# Designing an antibody Fv against a Paracoccus type III secretion protein

Target protein: MMTSAVPADQTDDLHLLMATAILCGQRGVEAHLLPVFDSWALAYPRDALAGIGRGLYLLGQGDAESAFQTIRHAAENSLTRADQARDVLESLAADLPQYAG

Starting antibody: VH: DVQLQESGPSLVKPSQTLSLTCSVTGDSITLGVSSWIRKFPGNRLEYMGYVLFIGLTGYNPSLKSRISITRDTSKNQYYLDLNSVTTEDTATYYCANGVDDYWGQGTLVTVSA VL: DIVLTQSPATLSVTPGNSVSLSCRASQSILLFLHWYQQKSHESPRLLIKAASERVSGIPSRFSGSGSGTDFTLSINSVETEDFGMYFCQQIFPSQITFGGGTKLEIK

Folding the sequences together gives this model.
């Protein structure tokens, strides 16, 4: 295993958060991740991060319809990271076209 | 500018339901966090509950059996219902909307026989 | 439940001096702590969100620091309009709570 030390980098932290959200959804684990997203939404309601994370969690649970709805809402209504929500949505639509608008 | 204004009764009898309205102007309640907070005599603040933009609610566990927070987006209003009140529910009630953390002026509600 | 303990309960200061107010959480709340000011007969006013982010319009003499369980609000060169109550609030959503407050008063 290569060193686990990762420089403080917003891109790397976001990728880790997204991977963790999907894994937690797949295993049905809510323990630490959903409260973080909810707290982020309380602090930064116009930032798309919480919507992206919750949507990816829902995807991991197998609820793709709710996942797309949640991420689309974040893309349409956020002042920050809306472009990231759109990018995630497009990537998911490529893999799951039956849920894409 | 965003403005919030609480309205409702200033006096409620024990065992009744306390119902308050928060009227919001200057921004849509669907874009932020809609919450209720109260301040007891003695300057203690208690967070009562919230509704996030996607409809998720969180209620203070001590109130969970008695509280309901609802919204009417067409009127840009949200509401507090607190059932079965007692004199311990006497407090100043504030509504707050979390985009820029705007607060109403607060309304004093007294619960007395 | 997460308990926030603010200290001291009352802080007397001469204007021009600097002060620090403490808020300690019973378990980690990461950076999810807000600081509020409340003057007599006014609604609370948010000063600092997410431990260290000063809200627009708040004077630069206010600053926040800390993470995890120990948080500090610092006021550099206290002015007469700064006297009043200060509350911390945690927003980690298992239960949102406020601290008991610190009263900042003129010495």
């Amino acid at each position: 295993m290569m060193t686990s030390a990762v420089p403080a980098d917003q891109t790397d932290d976001l990728h880790l958060l997204m991977a963790t959200a999907i894994l937690c959804g797949q295993r049905g684990v809510e323990a630490h991740l959903l409260p973080v997203f909810d707290s982020w939404a309380l602090a930064y309601p116009r930032d798309a991060l919480a919507g992206i994370g919750r949507g990816l969690y829902l995807l991991g649970q197998g609820d793709a319809e709710s996942a797309f709805q949640t991420i689309r809402h974040a893309a349409e209504n956020s002042l920050t990271r809306a472009d990231q929500a759109r990018d995630v949505l497009e990537s998911l639509a490529a893999d799951l076209p039956q849920y894409a608008g | 500018d965003v403005q919030l204004q609480e309205s409702g009764p200033s006096l409620v009898k024990p065992s009744q339901t306390l119902s308050l309205t928060c009227s919001v102007t200057g921004d849509s309640i669907t874009l932020g966090v809609s919450s209720w907070i109260r301040k007891f005599p003695g300057n203690r603040l208690e967070y009562m509950g919230y509704v996030l933009f996607i409809g998720l609610t969180g209620y203070n566990p001590s109130l969970k059996s008695r509280i309901s927070i609802t919204r009417d987006t067409s009127k840009n209003q949200y509401y507090l219902d607190l059932n079965s009140v007692t004199t311990e529910d006497t407090a100043t009630y504030y509504c707050a909307n979390g985009v820029d953390d705007y607060w109403g002026q607060g309304t004093l509600v007294t619960v007395s026989a | 439940d997460i308990v926030l303990t603010q200290s001291p309960a009352t802080l007397s200061v001469t204007p021009g001096n600097s002060v620090s107010l403490s808020c300690r959480a019973s378990q980690s709340i990461l950076l999810f702590l807000h600081w509020y000011q409340q003057k007599s007969h006014e609604s609370p006013r948010l000063l600092i969100k997410a431990a260290s982010e000063r809200v627009s319009g708040i004077p630069s003499r206010f600053s926040g620091s800390g993470s995890g369980t120990d948080f500090t609000l610092s006021i550099n060169s206290v002015e007469t309009e700064d006297f009043g109550m200060y509350f911390c609030q945690q927003i980690f959503p298992s239960q949102i709570t406020f601290g008991g407050g610190t009263k900042l008063e003129i010495k």

The site is largely helical, with a loop at target Tyr44, Pro45 and Arg46. Initially, the heavy chain covers target Leu42, Pro45, Arg46, Arg54 and His73, while the light chain lies along target Pro35 to Tyr44. Numbering is sequential along each chain.

All structures and effects on binding here are computed, so they are plausible guesses rather than measurements.

## Candidate 1

Heavy-chain Leu31 touches target Arg46 and Asn77, with a backbone hydrogen bond to the former; heavy-chain Gly32 grazes target Pro45. What do Leu31→Phe and Gly32→Tyr do?

Prediction: The modelled interaction gets weaker. No reliable pose emerges; two added rings may crowd the target loop.

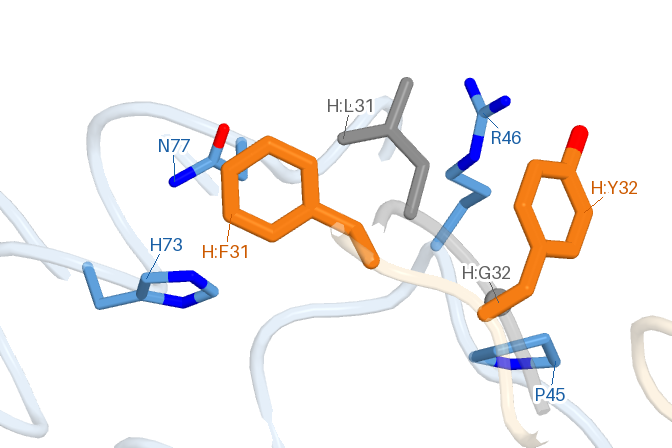
Heavy-chain Leu31→Phe and Gly32→Tyr overlaid on the earlier pose near target Pro45 and Arg46, with old side chains gray, new ones orange and target residues blue. Dashes in these pictures mark polar contacts in a single prediction; the text counts only contacts that most of the models share.

## Candidate 2

Light-chain Ala50 rests against target Tyr44, while light-chain Ser52 has no steady contact. How do Ala50→Thr and Ser52→Leu fare?

Prediction: The candidate ranks better, and both substitutions are kept. The threonine still touches target Tyr44 and adds a hydrogen bond to it, a plausible source of the gain. The leucine finds no steady partner.

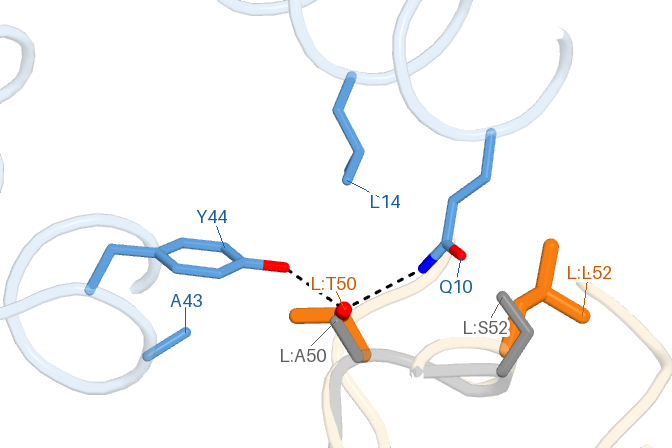
Light-chain Ala50→Thr and Ser52→Leu in the new pose, near target Gln10 and Tyr44.

## Candidate 3

Heavy-chain Val33 lies against target Leu42 and Pro45; light-chain Leu52 has no lasting contact. What follows from Val33→Glu and Leu52→Thr?

Prediction: This is expected to be a far weaker binder. Its placement is uncertain, but burying a charge against nonpolar side chains is probably costly.

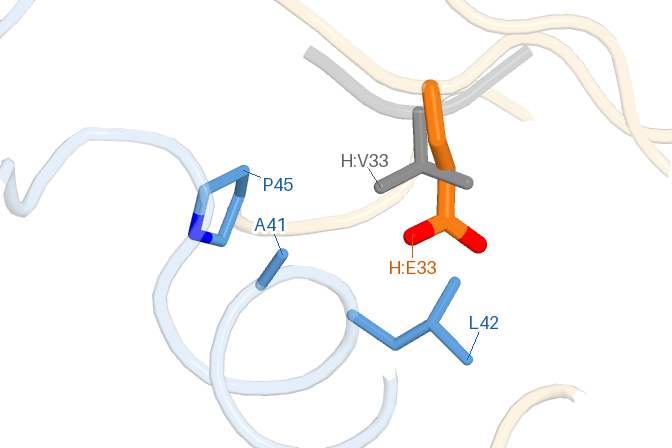
Heavy-chain Val33→Glu overlaid on the earlier pose, near target Leu42 and Pro45.

## Candidate 4

Heavy-chain Val99 touches target Arg46. Light-chain Ile91 contacts target Ser39, Leu42 and Ala43. Do Val99→Tyr and Ile91→Val help?

Prediction: They are expected to hurt. The tyrosine makes no steady contact, and the shorter valine retains only a backbone hydrogen bond to target Ser39. Either loss of packing could matter.

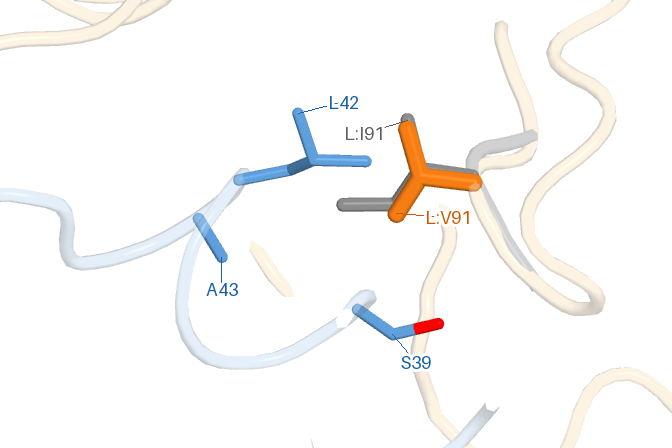
Light-chain Ile91→Val beside target Ser39, Leu42 and Ala43.

## Candidate 5

Light-chain Glu53 hydrogen-bonds to target Tyr44, and light-chain Ile91 sits against target Ser39, Leu42 and Ala43. What about Glu53→Ser with Ile91→Tyr?

Prediction: The pair ranks far worse, without a dependable pose. Serine may be too short for the hydrogen bond, and tyrosine too large for the space.

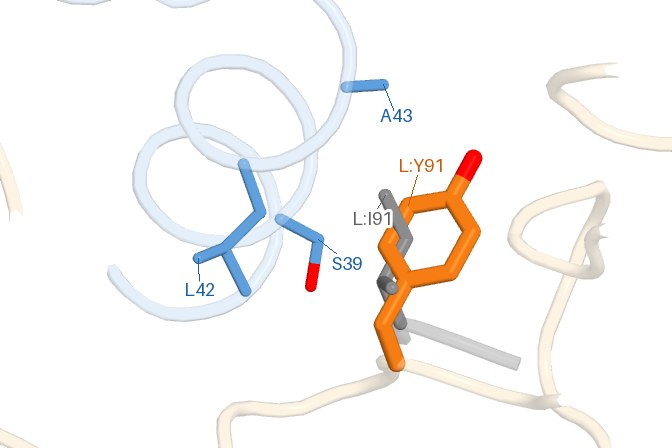
Light-chain Ile91→Tyr beside target Ser39, Leu42 and Ala43.

## Candidate 6

In CDR-H2, heavy-chain Ile54 touches target His73, and heavy-chain Leu56 touches target Arg54. Does exchanging isomers, Ile54→Leu and Leu56→Ile, matter?

Prediction: The modelled interaction gets stronger, making this the best design so far. The leucine reaches target Gln69 and Thr70 as well as His73. The isoleucine stays on target Arg54, now joined by heavy-chain Phe53. Different branching probably fits these helices more closely, although light-chain Phe92 loses some contact.

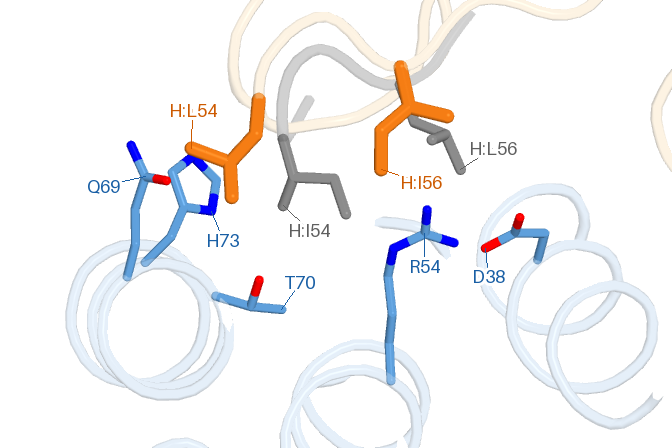
Heavy-chain Ile54→Leu and Leu56→Ile near target Arg54, Gln69, Thr70 and His73.

## Candidate 7

Heavy-chain Gly32 skims target Pro45. Light-chain Lys49, in the framework, touches target Tyr44 and hydrogen-bonds to the target Ala43 backbone. How do Gly32→Arg and Lys49→Met fare?

Prediction: They are computed to be highly unfavorable, with no trustworthy pose. Methionine cannot donate that hydrogen bond, and arginine, like tyrosine earlier, may not fit where glycine sits.

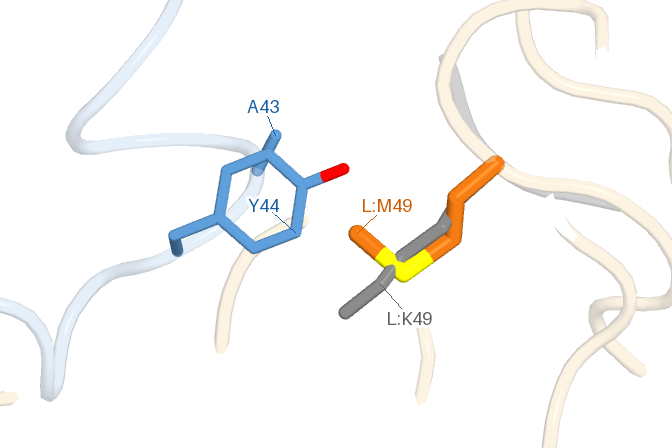
Light-chain Lys49→Met overlaid on the earlier pose, near target Ala43 and Tyr44.

## Candidate 8

Heavy-chain Phe53 contacts target Arg54 and His73; heavy-chain Val99 contacts target Pro45 and Arg46. What do Phe53→Trp and Val99→Pro bring?

Prediction: This is expected to be a stronger binder, and both substitutions carry forward. Tryptophan keeps the old contacts, adds target Ala41, Pro45, Ala50, Gly51 and Thr70, and hydrogen-bonds to the Pro45 backbone. Its larger ring and NH donor plausibly suit this hollow. The proline touches only target Pro45, and its share cannot be separated.

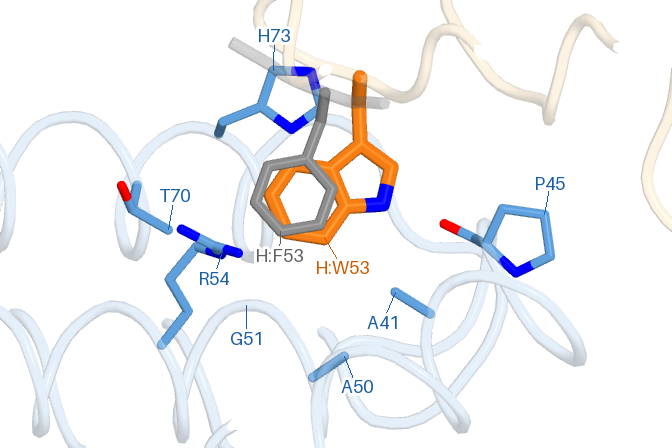
Heavy-chain Phe53→Trp among target Ala41, Pro45, Arg54 and His73.

## Candidate 9

Heavy-chain Leu54 meets target Gln69, Thr70 and His73, while light-chain Leu30 brushes target Leu17 and Val36. Are Leu54→Phe and Leu30→Lys favorable?

Prediction: They are computed to be unfavorable. The lysine reaches target Leu17, but the phenylalanine holds only target His73, and heavy-chain Trp53 loses target Arg54 and Thr70. The rigid ring may disturb its neighbor.

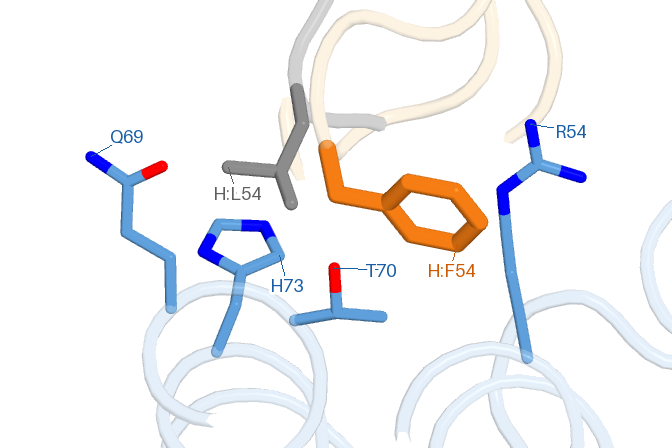
Heavy-chain Leu54→Phe near target Gln69, Thr70 and His73.

## Candidate 10

Light-chain Leu30 grazes target Leu17 and Val36; light-chain Phe92 covers target Pro35, Val36 and Ser39. What happens with Leu30→Tyr and Phe92→Ala?

Prediction: The candidate ranks worse. The tyrosine meets target Leu17, the alanine scarcely reaches target Ser39, and other light-chain packing loosens. That wider loosening may be the cost, and either substitution could cause it.

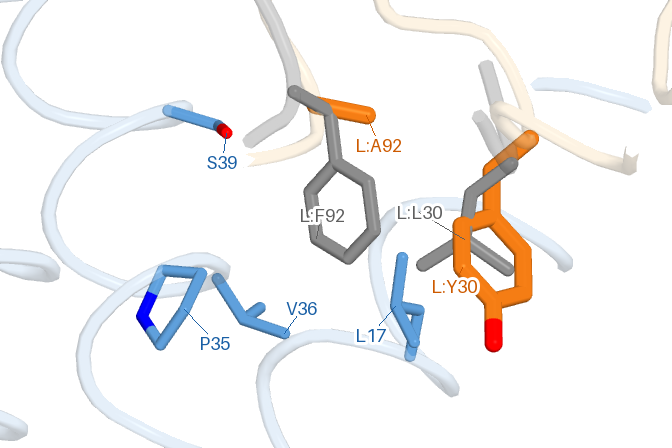
Light-chain Leu30→Tyr and Phe92→Ala near target Leu17, Pro35, Val36 and Ser39.

## Candidate 11

Light-chain Lys49 hydrogen-bonds to target Ala43 and touches Tyr44; light-chain Leu52 now touches target Gln10. How do Lys49→Arg and Leu52→Phe compare?

Prediction: The modelled interaction is essentially unchanged, and neither is kept. Both positions retain their packing, while the hydrogen bond disappears, suggesting that it is dispensable or its loss is offset.

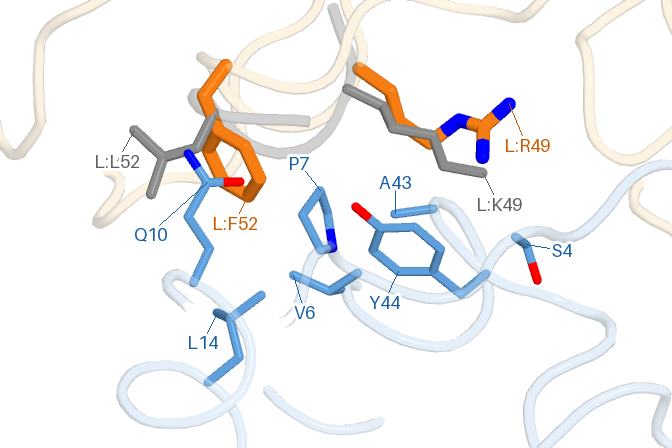
Light-chain Lys49→Arg and Leu52→Phe near target Gln10, Ala43 and Tyr44.

## Candidate 12

Heavy-chain Pro99 rests on target Pro45, and light-chain Phe92 on target Pro35, Val36 and Ser39. What do the polar substitutions Pro99→Ser and Phe92→Gln do?

Prediction: They are computed to be about neutral and are not adopted. The glutamine only grazes target Ser39, but the serine adds target Ala43, and light-chain Pro93 gains target Pro35 and Asp38. Gains and losses may cancel.

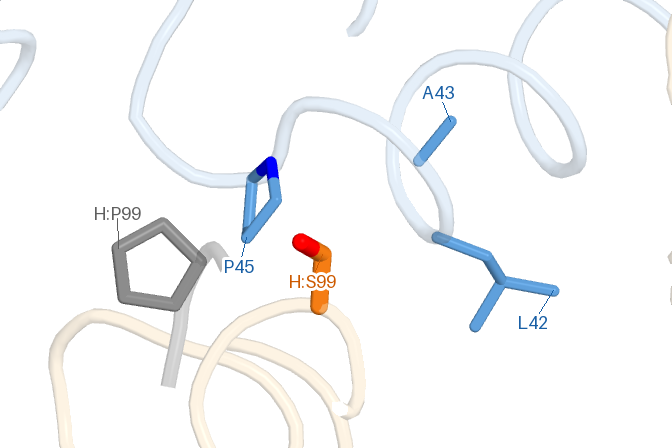
Heavy-chain Pro99→Ser beside target Ala43 and Pro45.

## Candidate 13

Heavy-chain Trp53 sits between target Pro45, Arg54 and His73; light-chain Phe92 covers target Pro35, Val36 and Ser39. What if Trp53→Ile accompanies Phe92→Gln?

Prediction: The modelled interaction gets weaker. The pose shifts, and the isoleucine touches only target His73, with no hydrogen bond. Since the glutamine appears tolerated in candidate 12, losing tryptophan is the likelier cause.

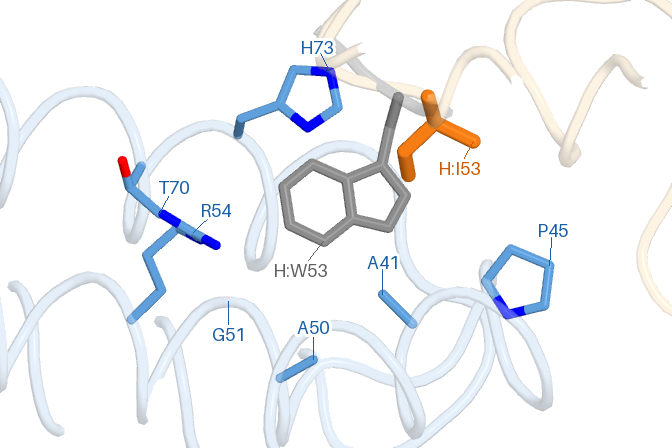
Heavy-chain Trp53→Ile near target Pro45, Arg54 and His73.

## Candidate 14

Light-chain His34 just reaches target Ala43, while light-chain Phe92 lies over target Pro35, Val36 and Ser39. Do His34→Met and Phe92→Ser help or hurt?

Prediction: The candidate ranks about the same, so the best design so far stands. The serine gives up most of the ring's contacts, perhaps balanced by methionine settling against target Ala43 and light-chain Pro93 against target Asp38.

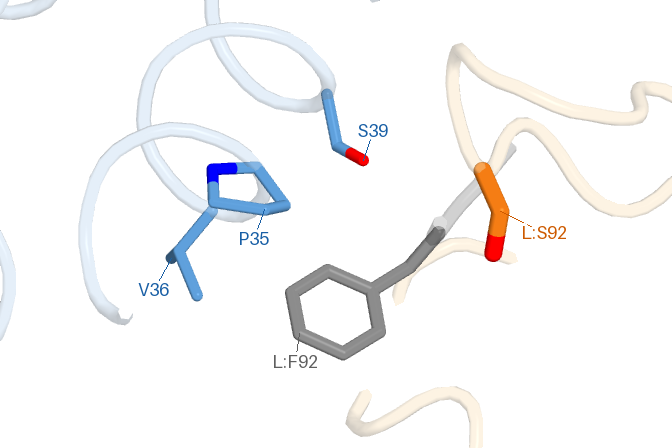
Light-chain Phe92→Ser beside target Pro35, Val36 and Ser39.

## Candidate 15

Heavy-chain Ser34 has no steady target contact; heavy-chain Trp53 bridges target Pro45 and nearby helices. What comes of Ser34→Trp and Trp53→Leu?

Prediction: They are expected to hurt greatly. The leucine retains only target His73, and neighboring CDR-H2 residues lose target Ala41, Arg54 and Thr70. The hollow is probably underfilled, while the new tryptophan, which finds no target partner, may strain the antibody.

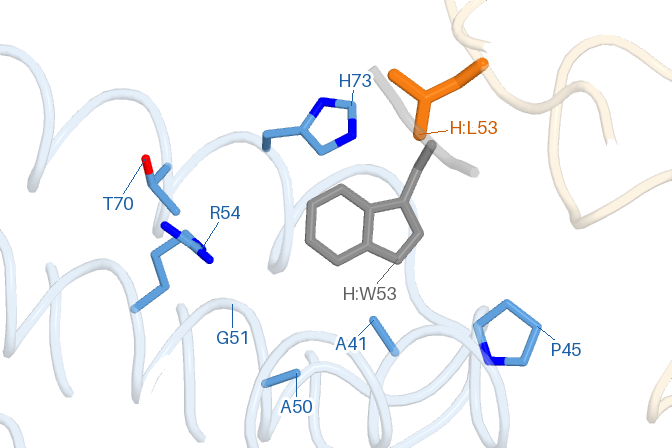
Heavy-chain Trp53→Leu near target Ala41, Pro45 and His73.

## Candidate 16

Heavy-chain Ile56 leans on target Arg54, and heavy-chain Pro99 on target Pro45. How do Ile56→Thr and Pro99→Leu fare?

Prediction: This is expected to be a much weaker binder. The threonine loses contact, and the leucine merely brushes target Ala43. The pose shifts and heavy-chain Trp53 loses its hydrogen bond, suggesting that one or both positions help seat it.

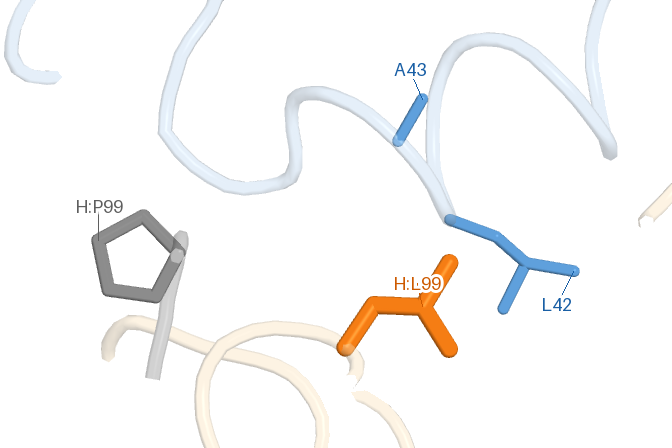
Heavy-chain Pro99→Leu in the new pose, near target Leu42 and Ala43.

## What this target wants

Candidate 8 is the overall best: VH: DVQLQESGPSLVKPSQTLSLTCSVTGDSITLGVSSWIRKFPGNRLEYMGYVLWLGITGYNPSLKSRISITRDTSKNQYYLDLNSVTTEDTATYYCANGPDDYWGQGTLVTVSA VL: DIVLTQSPATLSVTPGNSVSLSCRASQSILLFLHWYQQKSHESPRLLIKTALERVSGIPSRFSGSGSGTDFTLSINSVETEDFGMYFCQQIFPSQITFGGGTKLEIK

It combines heavy-chain Phe53→Trp, Ile54→Leu, Leu56→Ile and Val99→Pro with light-chain Ala50→Thr and Ser52→Leu. It ranks far better than the start, and its interface is predicted with moderate confidence.

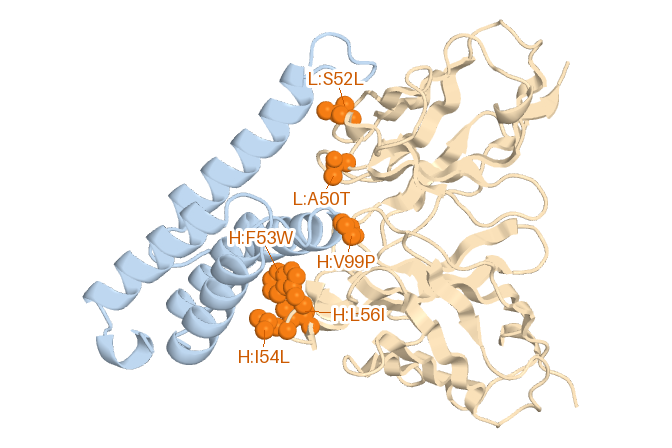
The final complex, with the target pale blue, the binder pale orange and substituted side chains as orange spheres.

Because substitutions come in pairs, individual preferences are inferred. The predictions favor tryptophan at heavy-chain 53, reaching between the target's loop and helices, supported by aliphatic heavy-chain Leu54 and Ile56. They favor nonpolar heavy-chain Val33 and light-chain Ile91 around target Leu42, and hydrogen-bonding light-chain Thr50 and Glu53 at target Tyr44. Heavy-chain 99 appears to suit compact proline or serine, while light-chain 92 can accept polar residues.

The predictions argue against replacing the tryptophan with smaller aliphatic residues, adding bulk at heavy-chain 32, 34, 54 or 99, placing a negative charge at heavy-chain 33, or resizing light-chain Ile91.